Biochemist: How does a nanobody grip a surface where leucines and isoleucines lie among lysines, an arginine and a glutamate? Covering the greasy groups releases water, but burying a charge without a partner is costly. That is the problem at this largely helical site on a type II toxin-antitoxin system RelE/ParE family toxin from Cloacibacterium.

The target is: MKIQLSSIAKNDILLYARKYKSDDSSLGQKFLEEIKLKAIQISENPEQSEIIYENIRIIALDSFPINLHYTFEKETETIFITAVFKKNIAPK

The starting nanobody is: DVQLVESGGGLVQPGGSLRLSCAASGRTSSIEEMGWFRQAPGKEREFIGAILVEVWSPYYALSEKGRFTISRDNSKNTLYLQMNSLRPEDTAVYYCAAREDFNLLINGFDYWGQGTLVTVSS

Co-folded model of the target and the binder:
Amino acid sequence: MKIQLSSIAKNDILLYARKYKSDDSSLGQKFLEEIKLKAIQISENPEQSEIIYENIRIIALDSFPINLHYTFEKETETIFITAVFKKNIAPK
Amino acid sequence: DVQLVESGGGLVQPGGSLRLSCAASGRTSSIEEMGWFRQAPGKEREFIGAILVEVWSPYYALSEKGRFTISRDNSKNTLYLQMNSLRPEDTAVYYCAAREDFNLLINGFDYWGQGTLVTVSS
């Protein structure tokens, strides 16, 4: 299983990591660790989340008000994390 | 073109502490992530943790629980691994690694040091 980040998702992760670190350095660390945990969860069961819009699926972080948006290409066994959004900012 | 050189390995007694250093040189401005790995004899290489250079926030493998701390020295472009409460199971070659394009995978680091041996023996 392959996981790739879009440039948008990469910038989102950096932005939120910096923001949480400025609040408390342990929050920055926890955020990055939780993002990685969710990527592992997606890789273990990429189709568990429903498609909400075109090919986009969503999984939420546990400790942060943040959603990961991703697509899954079954033929190549590739996950593309396309964006990282705050909850309450509906993409539709 | 990035070169990584680890130092600080050696023999230490169980319960002891050791700080490893990784000096980065060359085109270091392109590096987005640096990390530590280790490989014990007869085992696969194991991820310890990494730091995103731009944010300066470390993160660790799930298996690492508070004994190891990653930090960085801004003035010397040096990554550190502080290891406390060392156990014989920590005996391994420790590697510094870096990549120009961070992602969530633990594979795909582009640059590697030659490693520094840490031996923890009673």

Structural biologist: Both the structures and the binding effects are computed, and none has been tested by experiment. Numbering runs sequentially along each chain, without an antibody scheme. Each round is compared with the parent sequence, meaning the best design so far.

Biochemist: In the binder's CDR3, L104 rests against target L5, I35 and A39, and L105 against target I3. Does L104->W + L105->I make binding less effective?

Structural biologist: Yes, it is predicted to be less effective, and the variant has no reliable pose. Tryptophan may be too bulky for that hydrophobic patch, but the two mutations cannot be separated.

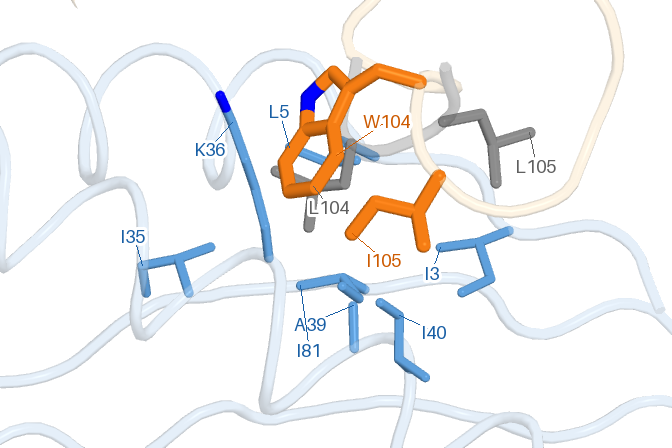
L104->W + L105->I near target I3, L5, I35 and A39, with old side chains gray, new ones orange and target residues blue. The close-ups each come from a single predicted structure, whose polar contacts are dashed; the text goes by what most predictions agree on, which may be fewer bonds.

Biochemist: S57 in CDR2 hydrogen-bonds to the backbone of target Q29. Does S57->V raise, lower or preserve binding?

Structural biologist: It raises predicted binding greatly, and this variant becomes the parent sequence. Valine nestles against target K21, G28 and L32, although binder V55 loses contact with target A17. The added nonpolar packing probably outweighs the lost hydrogen bond, which water can replace.

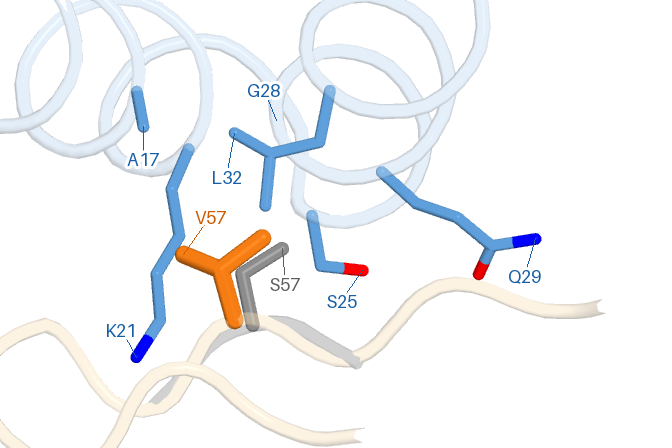
S57->V with target K21, G28, Q29 and L32.

Biochemist: D101 in CDR3 forms a salt bridge with target K10. With D101->W, would the binder hold on more firmly?

Structural biologist: No, much less firmly in the prediction, with no trustworthy placement on the target. The likely cost is replacing the lysine's charge partner with a large neutral ring.

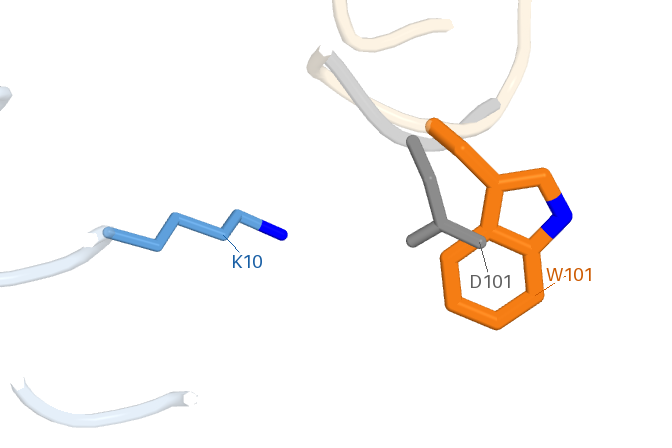
D101->W with target K10.

Biochemist: In CDR2, L52 touches target L32, while Y59 lies against target L32, E33 and K36 and hydrogen-bonds to that lysine. Does L52->I + Y59->D weaken binding?

Structural biologist: Yes, the predicted loss is large, and the new contacts are uncertain. Aspartate removes the ring and could be repelled by target E33, though the isoleucine may contribute too.

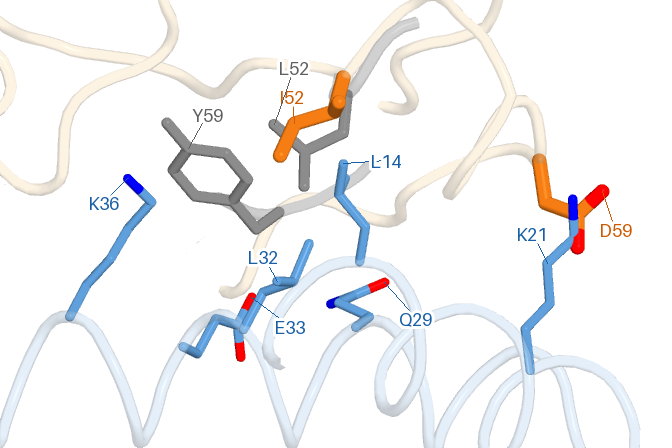
L52->I + Y59->D laid onto the parent's pose, with target L32, E33 and K36.

Biochemist: N103 in CDR3 hydrogen-bonds to the backbone of target I3, and its own backbone bonds to target K36. Which way does N103->Y move binding, if at all?

Structural biologist: It lowers predicted binding sharply. Tyrosine makes neither bond and only grazes target L5, which suggests that a big ring cannot stand in for a small, well-placed amide.

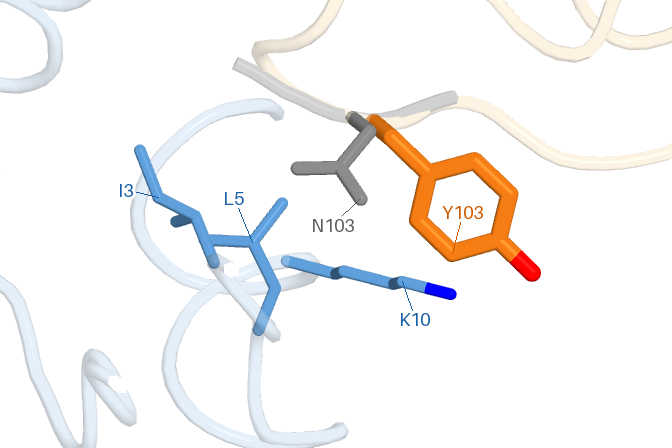
N103->Y with target I3, L5 and K10.

Biochemist: Binder L105 leans on target I3. Would L105->D give a firmer hold?

Structural biologist: No, the modelled hold is about as firm as before, so leucine stays. Aspartate just brushes target I3 and K36. The position probably lies at the rim, where a charge can remain hydrated.

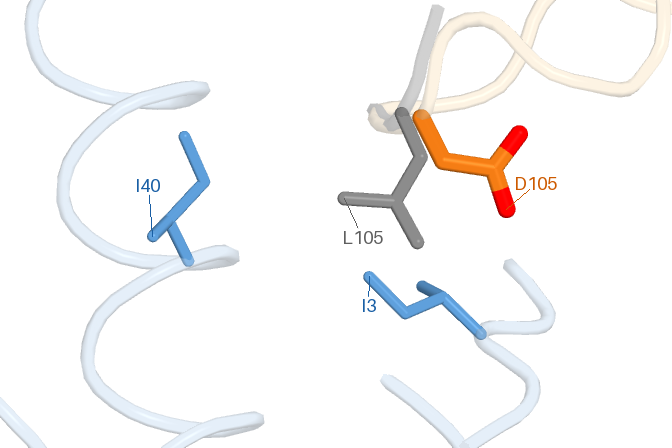
L105->D with target I3 and I40.

Biochemist: R99 in CDR3 sits close to target K36, positive beside positive. Does R99->K make the binder less effective?

Structural biologist: Yes, far less effective by prediction. Lysine finds no lasting target contact, and binder N103 loses its bond to target I3. Arginine might help shape the loop, but the contacts don't explain so large a drop.

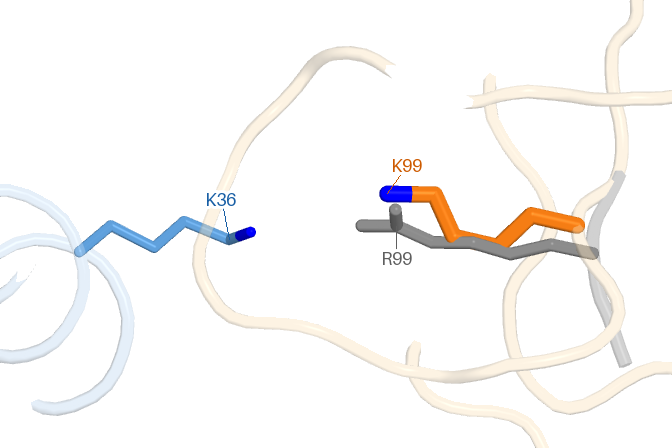
R99->K with target K36.

Biochemist: V55 in CDR2 contacts target L14 and R18, with a backbone hydrogen bond to target K21. Does V55->E raise, lower or preserve binding?

Structural biologist: It lowers computed binding. Glutamate keeps those contacts and forms a salt bridge with target R18, while binder L52 reaches target L14. However, binder E54 loses its own bridge to that arginine. The result seems to be one bridge traded for another, with a charge now beside a leucine.

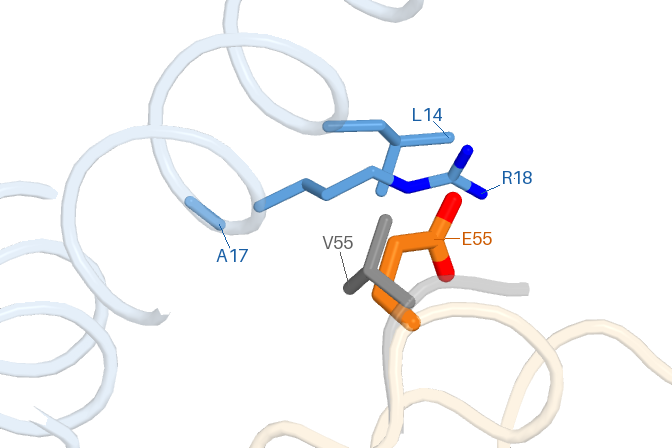
V55->E with target L14, A17 and R18.

Biochemist: Return to binder N103 and its bonds to target I3 and K36. Would N103->S tighten the grip?

Structural biologist: No, the expected grip is looser. Serine makes no persistent contact with the target. Since both a shorter and a bulkier side chain fare worse, asparagine's reach and geometry appear to matter.

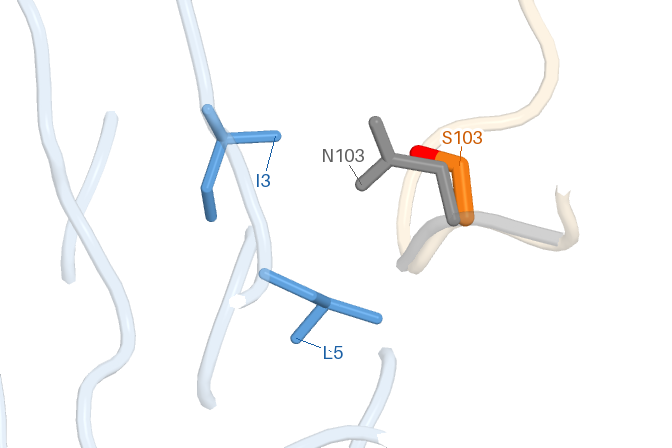
N103->S with target I3 and L5.

Biochemist: The binder's E32, in CDR1, also forms a salt bridge with target K10. Does E32->Q weaken binding?

Structural biologist: Yes, predicted binding is weaker. Glutamine has no stable target partner, and the bond from binder N103 to target I3 disappears. Glutamine is nearly the same shape as glutamate, so the missing charge is the likely cause.

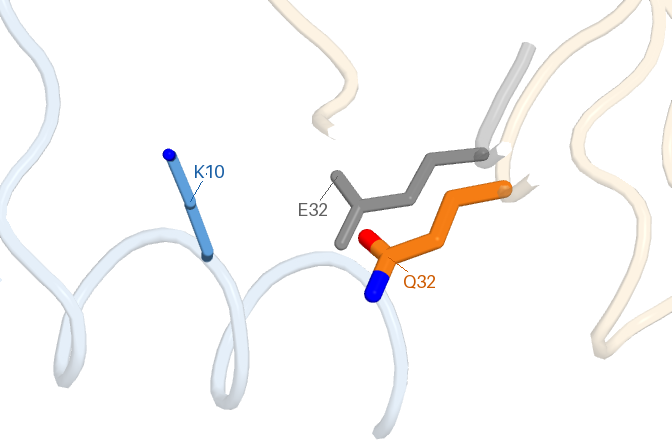
E32->Q with target K10.

Biochemist: F102 in CDR3 sits among target L5, K10, I13 and L14. Is binding raised, lowered or preserved by F102->Y?

Structural biologist: Lowered, according to the prediction. Tyrosine retains only the contact with target L5. In this parent sequence, the added hydroxyl may push the ring out of its mostly nonpolar seat.

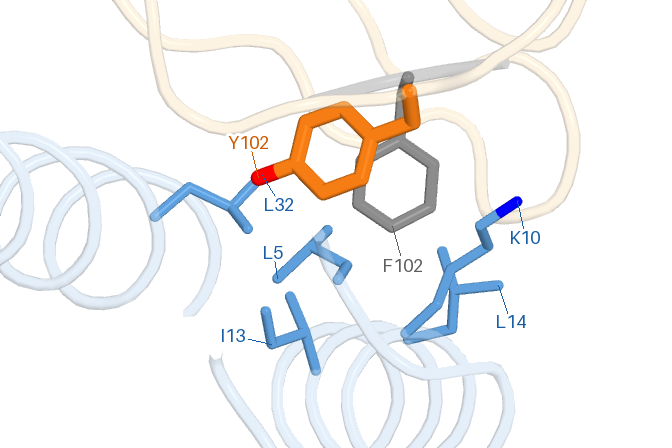
F102->Y with target L5, K10, I13 and L14.

Biochemist: Binder P58 skims target Q29, next to binder Y59 on target L32, E33 and K36. With P58->S + Y59->Q, would the binder hold more firmly?

Structural biologist: No, the modelled hold is much weaker. Serine still skims target Q29. Glutamine keeps the contacts with target E33 and K36, hydrogen bond included, but loses target L32. The binder's own E33 gains a salt bridge with target K36. Lost ring packing, lost proline rigidity or both could outweigh that gain.

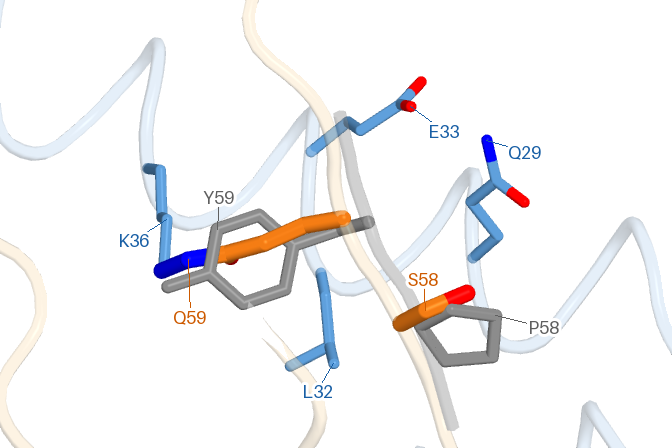
P58->S + Y59->Q with target Q29, L32, E33 and K36.

Biochemist: Take binder R99 again, beside the like charge of target K36. Does R99->N make binding less effective?

Structural biologist: No, it is predicted to be about equally effective, and arginine stays. Asparagine has no consistent target contact. Binder L105 and I106 gain contacts with target K36 and I3, respectively, while binder Y59, N103 and L104 lose theirs with target E33, I3 and L5. These shifts may cancel, and a positive charge here seems unnecessary.

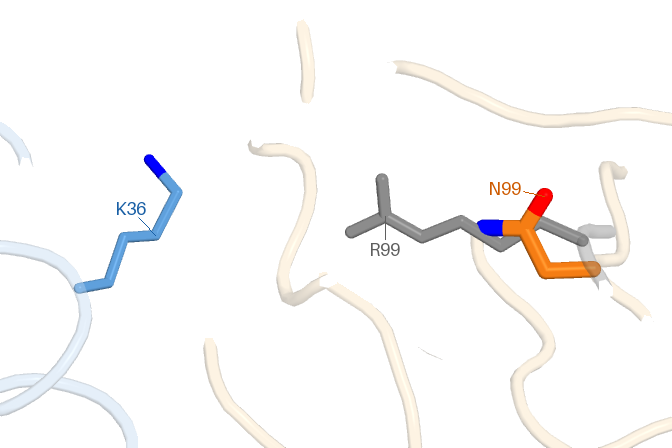
R99->N with target K36.

Biochemist: Binder Y59 spans target L32, E33 and K36. Does Y59->K raise, lower or preserve binding?

Structural biologist: It lowers predicted binding greatly, leaving no dependable pose. Lysine lacks the flat ring and may be repelled by target K36. Every variant lacking this tyrosine fares much worse, consistent with a need for its broad packing surface.

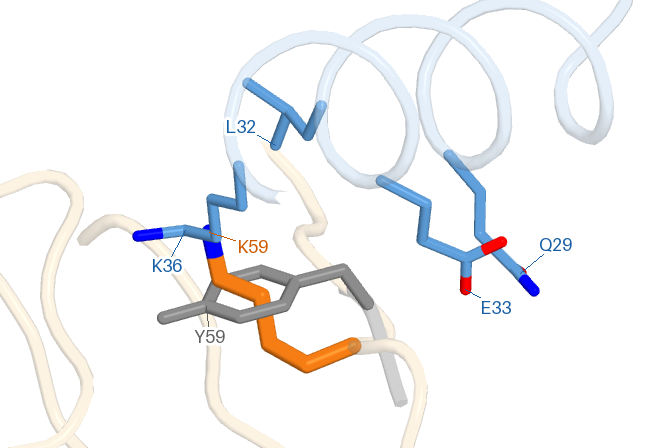
Y59->K laid onto the parent's pose, with target L32, E33 and K36.

Biochemist: W56 in CDR2 hydrogen-bonds through its backbone to target K21, and G108 in CDR3 has no regular target contact. Would W56->D + G108->D give a firmer hold?

Structural biologist: Yes, the predicted hold is firmer, and both mutations join the parent sequence. Binder D56 keeps the backbone bond and adds a salt bridge with target K21, while D108 finds no lasting partner on the target. The bridge is a plausible reason, but neither mutation is assessed alone.

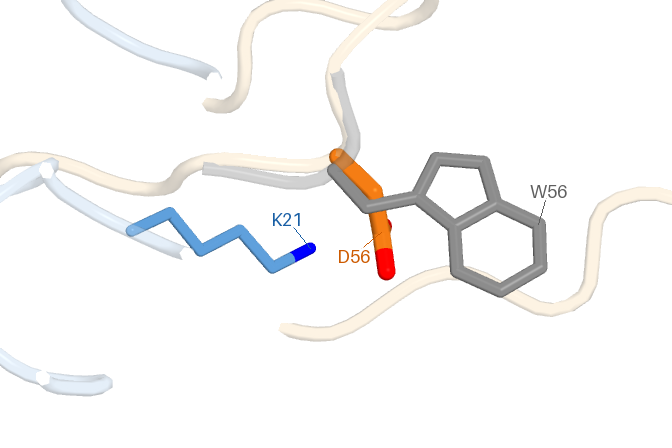
W56->D with target K21.

Biochemist: Binder D56 now pairs with target K21, and F102 still sits among target L5, K10, I13 and L14. Does D56->H + F102->Y weaken binding?

Structural biologist: No, computed binding is about the same, so neither is carried forward. Histidine keeps only the backbone bond. Tyrosine lies against target K10 and L14 and hydrogen-bonds to that lysine's backbone. Binder L104 gains target I13, binder L105 gains target L5 and A39, and binder R99 no longer sits close to target K36. Hydrogen bonds from binder Y59 to target K36 and binder N103 to target I3 are lost. Repacking of CDR3 may offset the losses, so the cost of tyrosine seems to depend on context.

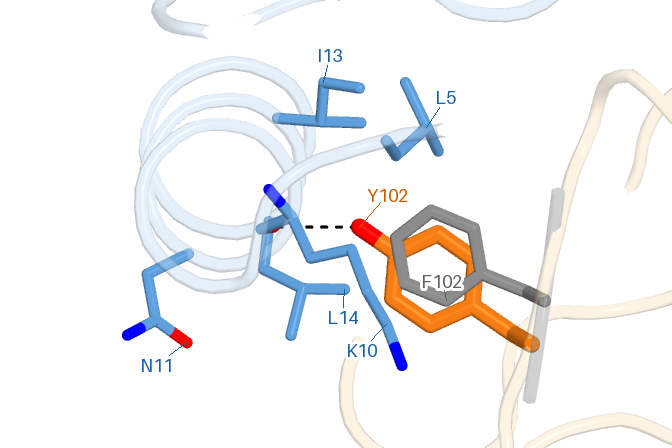
F102->Y with target L5, K10, I13 and L14.

Biochemist: Which variant ranks highest overall?

Structural biologist: The one carrying S57->V + W56->D + G108->D. It is predicted to bind far better than the start, with moderate confidence in the modelled interface.

Its sequence is: DVQLVESGGGLVQPGGSLRLSCAASGRTSSIEEMGWFRQAPGKEREFIGAILVEVDVPYYALSEKGRFTISRDNSKNTLYLQMNSLRPEDTAVYYCAAREDFNLLINDFDYWGQGTLVTVSS

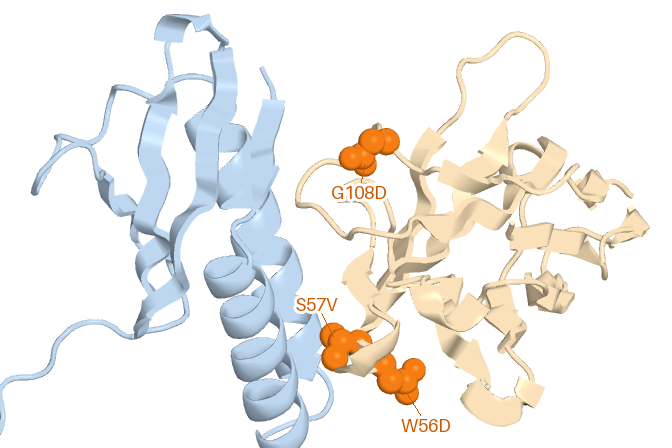
The whole final complex, with the target pale blue, the binder pale orange and side chains that differ from the start as orange spheres.

Biochemist: So what does this target want from a binder?

Structural biologist: The predictions favor well-fitted nonpolar side chains bordered by acids. In CDR2, that means valine at 57 and tyrosine at 59 around target L32, with valine at 55 against target L14. In CDR3, F102 and L104 cover the patch around target L5, and N103 reaches the backbone of target I3. Binder E32 and D101 pair with target K10, binder E54 with target R18, and binder D56 with target K21, although that aspartate's gain is seen only together with D108.

Binder position 105 tolerates aspartate, and 99 tolerates asparagine but not lysine. The predictions argue against removing the acids facing target K10, giving up the ring at 59, resizing the side chain at 103, or adding an acid at 55 when the nearby target arginine already has a partner.